# Helical Recognition of an Azospirillaceae Nucleotidyltransferase Family Protein by a 74-Residue Minibinder

## The target surface beneath the two helices

The target was a nucleotidyltransferase family protein from Azospirillaceae. The surface covered by the binder centred on a helix running from Leu58 to Ala76. Its nonpolar residues, among them Val59, Met63, Val66, Tyr70 and Val74, were interspersed with the acids Asp62, Asp67, Asp71 and Glu75. Beside this helix lay the loop from Gly77 to Val80 and a strand carrying Gln81 and Trp83, with Asp44 at the margin.

Target sequence: MIDSRTLPLIQAIMATLRAHYGDALVAVYLFDSRARGDHREDSDVDLAVALRDPKQPLVYADMELVDLTYDLQVEAGLYVQPWALPLTAMEGQDDSRAKLAATVKAEGRLVGLPRTS

The starting minibinder met this surface with two helices. Helix 1 placed Arg18, Arg22, Tyr25, Lys29 and Leu33 along the target helix; helix 2 contributed mainly Phe47, Tyr50, Lys51, Phe58 and Lys62.

Starting binder sequence: QKYEKLSEEKESEKRDIRRKYRDLYHKKKEKLLEKYKKQGDSEEDLFKAYKKLQSEVFKDFKKDLKKLEKLLKQ

Here is the predicted structure of the unmutated complex.
């Protein structure tokens, strides 16, 4: 599923997110946004970034994720669409981004936990 | 020596395109945020506009990169 062009980019993104968010970073999931029916522009990589206390409104959290990863995206020539996903939404305590949470639960691939570092 | 110069020129032009679109992305994002704060648009409107901006800038980046790659092929 993750091809050889994409894997180094995802690894670099994970390093950047761990450094910035620390313990607030819960998990990162890979998914295919085209399958959701949202008709978003085509991206090469879609990431749901589970965070304990993301910036509000969530579009600011999305902006932060893009700002942190933009240089990596343009250097790789791969369009990454990161989405902030509140942990409370994954836990069913919050219906913000309920569609994203459902997609992650149904087909998300875990690509970023705090690995044994 | 001659191949080294051509390779370095090729990479420099690619770096210029990457810098152009990095700067453009940040400039457009800042203008969008200024507009949102001034006009008081809803959070949903800001979200839709930002996602469109992100997608359009990257699409234009890929187009320019493809054009450069065609010009550099021989």
């Amino acid at each position: 599923m993750i091809d050889s062009r994409t894997l180094p980019l995802i690894q670099a993104i994970m390093a950047t997110l761990r450094a910035h968010y620390g313990d607030a970073l819960v998990a990162v999931y890979l998914f295919d946004s085209r399958a959701r029916g949202d008709h978003r522009e085509d991206s090469d990589v879609d990431l749901a970034v589970a965070l304990r206390d993301p910036k509000q409104p969530l579009v600011y959290a999305d902006m932060e994720l893009v700002d942190l990863t933009y240089d990596l995206q343009v250097e790789a020539g791969l369009y990454v669409q990161p989405w902030a996903l509140p942990l409370t939404a994954m836990e069913g305590q919050d219906d913000s981004r309920a569609k994203l949470a459902a997609t992650v639960k149904a087909e998300g691939r875990l690509v970023g936990l705090p690995r044994t570092s | 020596q001659k191949y080294e110069k051509l390779s370095e020129e090729k990479e420099s032009e690619k770096r210029d395109i990457r810098r152009k679109y990095r700067d453009l992305y940040h400039k457009k994002k800042e203008k969008l945020l200024e507009k949102y704060k001034k006009q008081g648009d809803s959070e949903e409107d800001l979200f839709k506009a930002y996602k469109k901006l992100q997608s359009e800038v990257f699409k234009d980046f890929k187009k320019d990169l493809k054009k450069l790659e065609k010009l550099l092929k021989q």

Structures and changes in binding alike were computed by a model, not measured in the laboratory. Each variant was compared with the best design so far, called the reference.

## Around target Tyr70 and Val74

The first variant combined Y36S, in helix 1, with F61Y, in helix 2, and was predicted to be strongly deleterious. Tyr36 had made only slight contact with target Tyr60, and Ser36 made none. Tyr61 still lay against Val74, as Phe61 had, and its side chain gained a hydrogen bond to the Val74 backbone. Elsewhere, binder Lys62 lost its salt bridge with Asp44, a plausible contributor, although the two mutations were not separated. The starting design remained the reference.

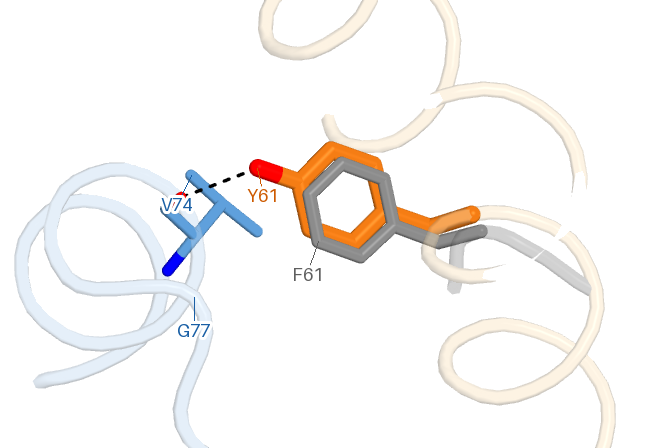
Close-up of F61Y near target Val74 and Gly77, with the old side chain in gray, the new one in orange and target residues in blue. Only one of the repeated predictions is pictured each time, with dashes for its possible hydrogen bonds; the text goes by what most predictions agree on, which may be fewer bonds.

The next variant carried R22Y and K29I, both in helix 1, and was predicted to be beneficial. Arg22 had contacted Tyr70 and formed a salt bridge with Asp71; Tyr22 instead hydrogen-bonded to Asp67, while its backbone hydrogen-bonded to Tyr70. Ile29 kept the contact with Met63 but gave up the salt bridge of Lys29 with Asp67. The binder also shifted, bringing Lys14 against Val74 and Glu75. A tyrosine can offer both a ring to Tyr70 and a hydroxyl to Asp67, which may have helped, but the gain belongs to the pair. This variant became the reference.

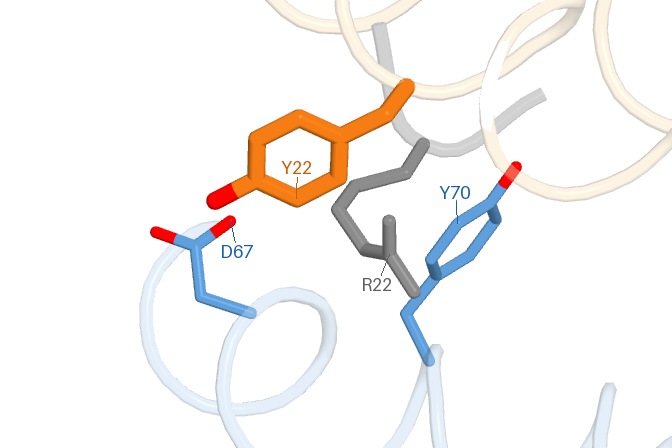
Close-up of R22Y beside target Asp67 and Tyr70, with the old binder laid onto the new pose.

## The ends of the helix 2 contact

E43S and L65F, towards opposite ends of helix 2, were tested together, and the model made the variant much less likely to bind. Glu43 had lain against Leu58 and hydrogen-bonded to its backbone; the shorter Ser43 reached nothing on the target. Phe65 kept the contacts of Leu65 with Gly77 and Tyr79 and added Gln73, Val74 and Leu78. Yet binder Phe61 lost Val74, and Tyr22 lost its backbone hydrogen bond to Tyr70. The larger ring may have disturbed its neighbours, but its effect cannot be separated from that of E43S. The reference was unchanged.

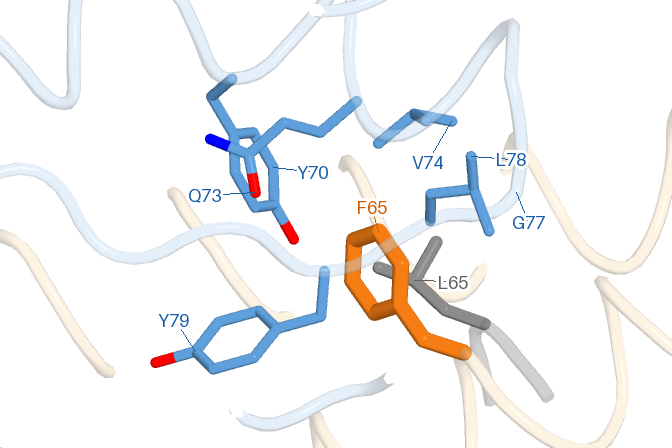
Close-up of L65F among target Tyr70, Gln73, Val74, Gly77, Leu78 and Tyr79.

E43F was then paired with K62N, also in helix 2; predicted affinity fell sharply. Phe43 exchanged the Leu58 contacts of Glu43 for Trp83, Arg97 and Leu100. At position 62, the salt bridge with Asp44 and the contact with Tyr79 gave way to a hydrogen bond with Asp42. Asparagine carries no charge to pair with Asp44, a likely part of the loss. Because the pose also differed, the two mutations could not be judged separately, and the reference stood.

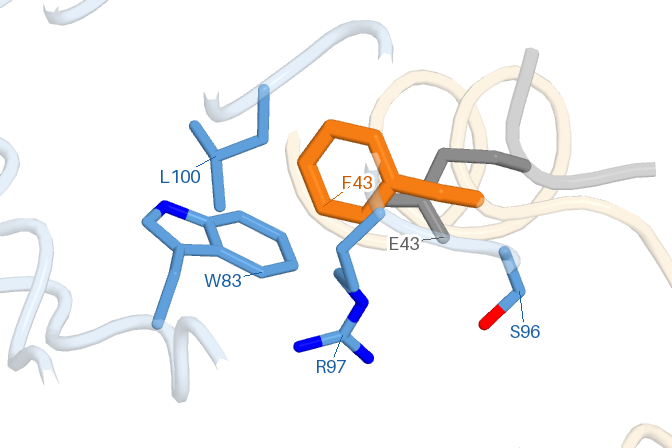
Close-up of E43F near target Trp83, Ser96, Arg97 and Leu100, with the old binder laid onto the new pose.

## The Phe61 site

F61Y was next made alone in the reference, and was predicted to be strongly deleterious. Phe61 had rested against Tyr70, Val74 and Tyr79, whereas Tyr61 kept no stable contact with the target. Lys14, in helix 1, also lost Val74 and Glu75. The likely reason is polarity: the added hydroxyl seems poorly suited to this largely nonpolar, aromatic site. Phe61 was retained.

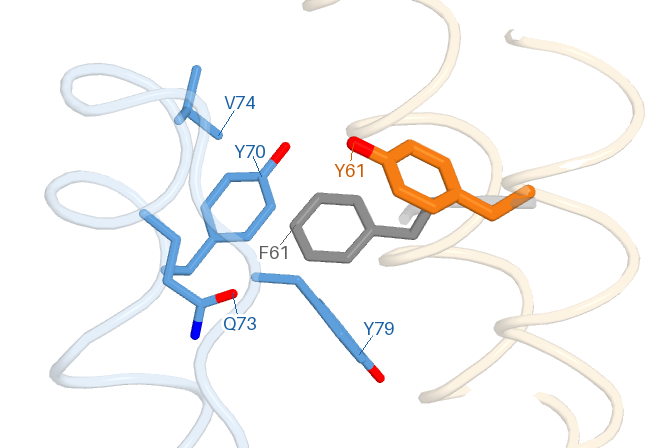
Close-up of F61Y beside target Tyr70, Gln73, Val74 and Tyr79.

A further variant joined F61H to E30M, in helix 1, and by the model was far less likely to bind. His61 still touched Tyr70 and Tyr79 but not Val74. Met30 made slight contact with Tyr60 and Met63, where Glu30 had made none. Tyr22 lost its hydrogen bonds to Asp67 and Tyr70. Histidine is more polar than phenylalanine, which may again have counted against it, though the contribution of E30M remained unknown. The reference did not change.

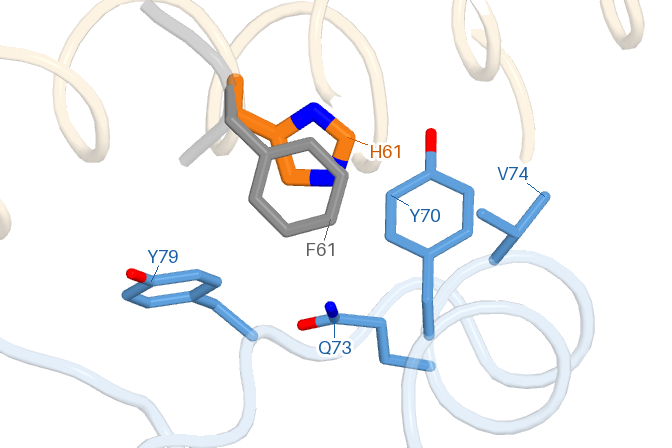
Close-up of F61H beside target Tyr70, Gln73, Val74 and Tyr79.

## The Trp83 strand and the Val59 patch

Q54Y, in the middle of helix 2, was predicted to be beneficial. Gln54 had only grazed Val66, Tyr79 and Trp83; Tyr54 lay firmly against Gln81 and Trp83. Nearby, Phe58 exchanged Val66 for Tyr70, and Phe61 gained Gln73. An aromatic ring is a natural partner for tryptophan, which probably favoured the change. With this single mutation added, the variant became the new reference.

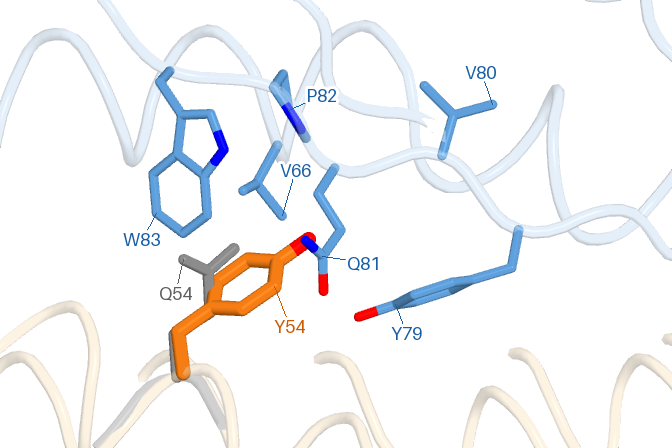
Close-up of Q54Y near target Val66, Tyr79, Val80, Gln81, Pro82 and Trp83.

L33I, towards the end of helix 1, was predicted to be neutral. Leucine and isoleucine both rested against Val59 and Tyr60, and the only noted loss was a contact between Phe58 and Tyr70. The two side chains are nonpolar and equal in size, so a similar result is unsurprising. The reference kept Leu33.

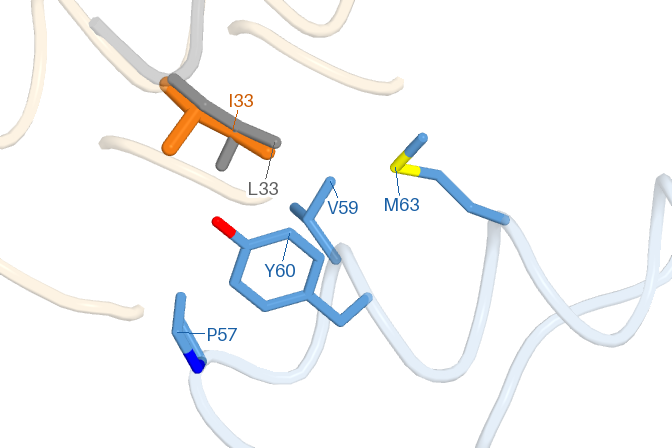
Close-up of L33I near target Pro57, Val59, Tyr60 and Met63.

## Charged residues at the margins

K37V, in helix 1, and K62Y, in helix 2, were combined, and predicted affinity fell by a large margin. Lys37 had only grazed Tyr60, and Val37 made no lasting contact. Lys62 had formed a salt bridge with Asp44, despite the nearby positive charge of Arg34, and had lain against Tyr79. Tyr62 kept Tyr79 and met Asp42, but could not replace the salt bridge. That lost charge pairing is a reasonable explanation, though K37V was not tested apart. The reference was kept.

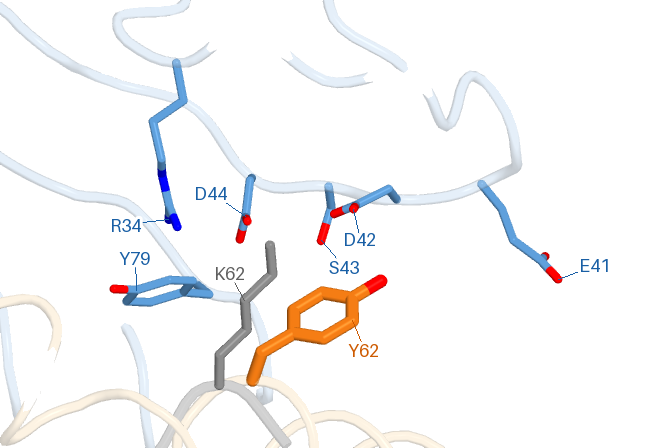
Close-up of K62Y near target Arg34, Glu41, Asp42, Ser43, Asp44 and Tyr79.

K14F, near the start of helix 1's contact, was predicted to be deleterious, though less severely than K62Y with K37V. Lys14 had touched Val74 and Glu75 and formed a salt bridge with Glu75; Phe14 retained only Val74. A new salt bridge between binder Glu43 and target Arg97 did not offset the change. Losing a positive charge beside Glu75 probably mattered, and Lys14 stayed in the reference.

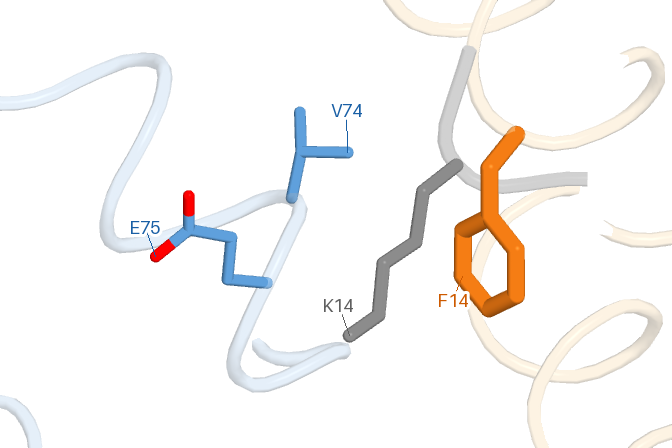
Close-up of K14F beside target Val74 and Glu75.

## Tyr50 at the centre of helix 2

I17F, in helix 1, and Y50L, in helix 2, gave a variant predicted to be strongly deleterious. Leu50 touched the same residues as Tyr50: Val59, Asp62 and Trp83. Phe17 lay against Tyr70, replacing a hydrogen bond from the Ile17 backbone. Lys14 lost Val74 and Glu75, which may have contributed, but the contacts at position 50 did not explain the result. The reference remained in place.

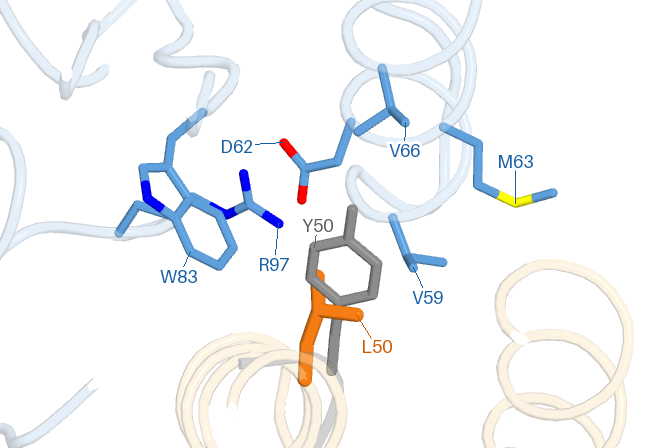
Close-up of Y50L near target Val59, Asp62, Met63, Val66, Trp83 and Arg97.

L33F and Y50W, one in each helix, together made binding much less likely, by the model. Phe33 kept Val59 and Tyr60 and added Met63, while Trp50 kept all the contacts of Tyr50 and gained a hydrogen bond to Asp62. However, Tyr54 moved off Trp83, and Phe61 lost Gln73. Two larger side chains may have crowded their neighbours; which one mattered more was not resolved. The reference was not replaced.

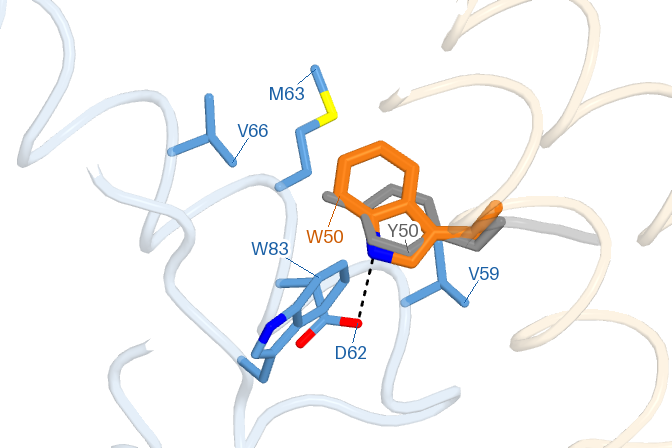
Close-up of Y50W near target Val59, Asp62, Met63, Val66 and Trp83.

## The far end of helix 2 and Arg18

L72F, near the end of helix 2, was predicted to be strongly deleterious. Leu72 had made only marginal contact with Glu75, Ala76 and Gly77, and Phe72 made none. Phe61 and Leu65 both lost Gln73, and Glu69 lost Leu78. These modest changes did not fully explain so large a fall. Leu72 was kept.

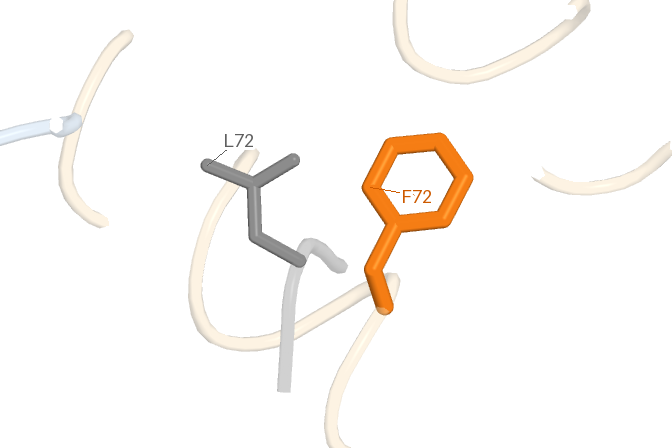
Close-up of L72F, with the old binder laid onto the new pose and no target residue close enough to be drawn.

R18G, in helix 1, was joined to L65V, in helix 2, and predicted affinity dropped markedly. Arg18 had lain against Tyr70 and Val74 and formed salt bridges with Asp71 and Glu75; Gly18 kept only the backbone hydrogen bond to Tyr70. Val65 lost all the contacts of Leu65, with Gln73, Gly77, Leu78 and Tyr79. Both side chains were smaller, a plausible cause of the lost contacts, but the pair left their shares unclear. The reference held.

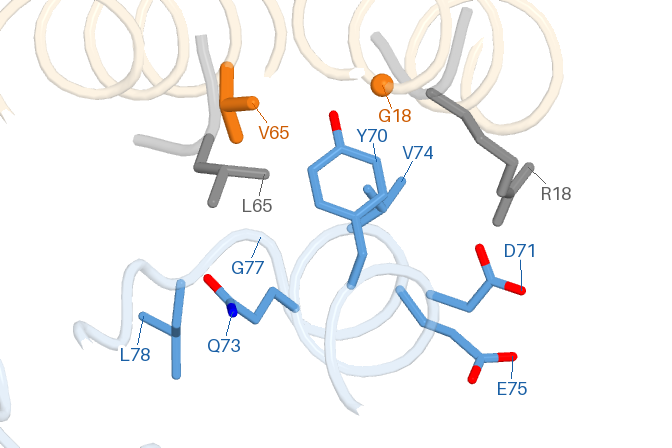
Close-up of R18G and L65V near target Tyr70, Asp71, Gln73, Val74, Glu75, Gly77 and Leu78.

R18G alone was also predicted to be strongly deleterious. Again only the backbone hydrogen bond to Tyr70 survived at this position. Lys14 exchanged its salt bridge with Glu75 for a hydrogen bond to that residue's backbone, and Tyr21 lost Tyr70. Glycine has no side chain to bring a positive charge to Asp71 and Glu75, the likeliest reason for the fall. R18G was therefore harmful by itself in the model, while the share of L65V stayed open. Arg18 was retained.

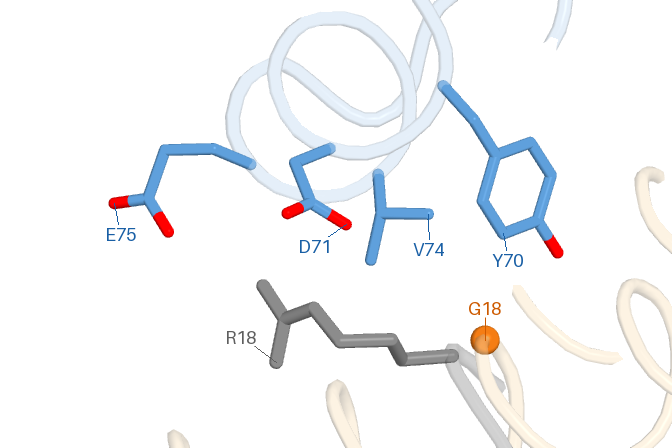
Close-up of R18G near target Tyr70, Asp71, Val74 and Glu75.

## Tyr50, Tyr21 and Phe47

Y50I, made alone, was predicted to be strongly deleterious. Ile50 still met Val59 and Asp62 but lost Trp83, while Phe58 and Phe61 gave up Tyr70 and Gln73 respectively. Isoleucine is smaller and lacks an aromatic ring, which fits the missing Trp83 contact. Tyr50 stayed in the reference.

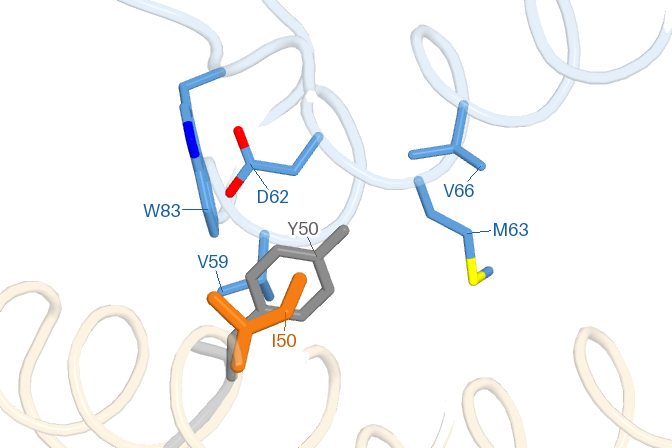
Close-up of Y50I near target Val59, Asp62, Met63, Val66 and Trp83.

Y50W was next combined with K37I, in helix 1, and the model judged the variant much less likely to bind. Trp50 added Met63 and Val66 to the contacts of Tyr50, and Ile37 lost the slight touch on Tyr60. Tyr54 left Trp83 for Val66 and Tyr79, and Tyr25 lost Met63. The bulk of tryptophan may have displaced these neighbours, but K37I clouds the assignment. The reference was unaltered.

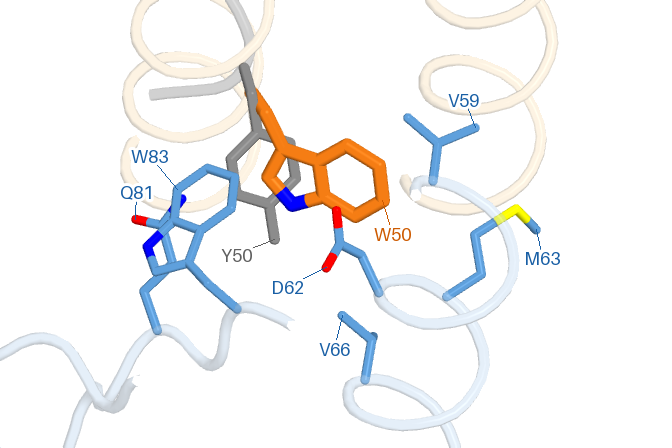
Close-up of Y50W near target Val59, Asp62, Met63, Val66, Gln81 and Trp83, with the old binder laid onto the new pose.

Y21N, in helix 1, and F47Q, in helix 2, formed a variant predicted to be strongly deleterious. Tyr21 had lain against Tyr70, which Asn21 only grazed. Gln47 replaced the contacts of Phe47 with Trp83 and Arg97 by hydrogen bonds to Asp62 and Arg97. Both mutations removed an aromatic ring from an aromatic partner, a plausible weakness, but neither was tested alone. The reference was retained.

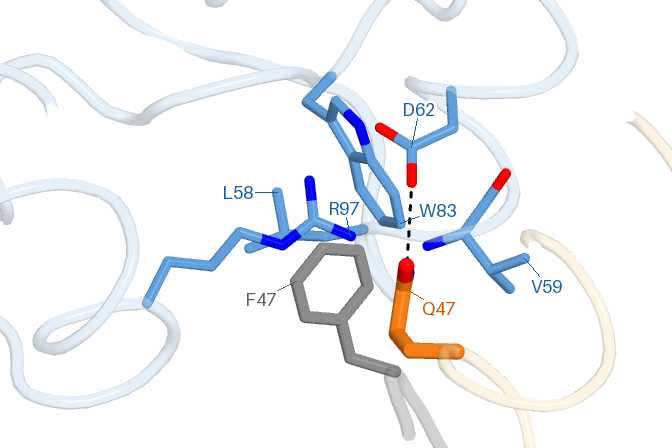
Close-up of F47Q near target Leu58, Val59, Asp62, Trp83 and Arg97.

## The best design

The overall best design was the reference carrying R22Y, K29I and Q54Y. Its predicted binding was far better than that of the starting design, with a confidently modelled interface.

Final binder sequence: QKYEKLSEEKESEKRDIRRKYYDLYHKKIEKLLEKYKKQGDSEEDLFKAYKKLYSEVFKDFKKDLKKLEKLLKQ

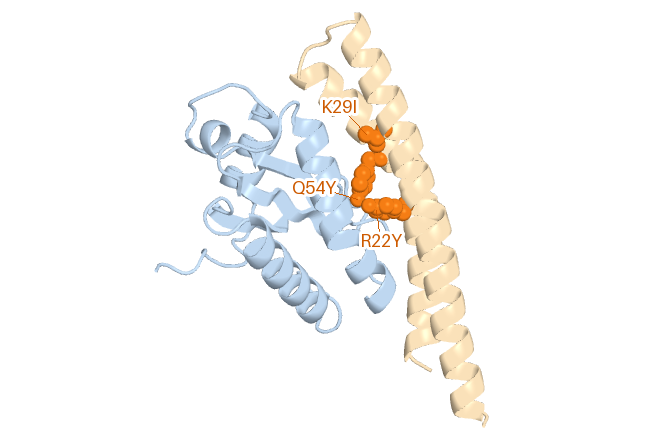
The whole final complex, with the target in pale blue, the binder in pale orange and the side chains that differ from the start as orange spheres.

## What this target wants from a binder

The predictions favored aromatic and nonpolar side chains along the centre of the interface. Position 61 called for phenylalanine: tyrosine failed alone, and histidine failed alongside E30M. Tyrosine at 54 suited Trp83. Tyrosine was also preferred at 50, where isoleucine failed alone; leucine and tryptophan failed only in combinations. Position 33 accepted leucine or isoleucine. Tyr22 and Ile29 were favored as a pair, so their separate merits are unknown.

Positive charge was favored opposite the target's acids: Arg18 near Asp71 and Glu75, Lys14 near Glu75 and, less certainly, Lys62 near Asp44. Keeping Glu43, Leu65, Tyr21 and Phe47 was the safer choice, although their replacements were tested only in combinations. Leu72 was also best left alone, for reasons the contacts did not show.

The predictions advise against removing these charges, placing polar groups at position 61, or enlarging side chains simply to gain contacts. Several variants touched more of the target at the mutated site and were still predicted to bind less well.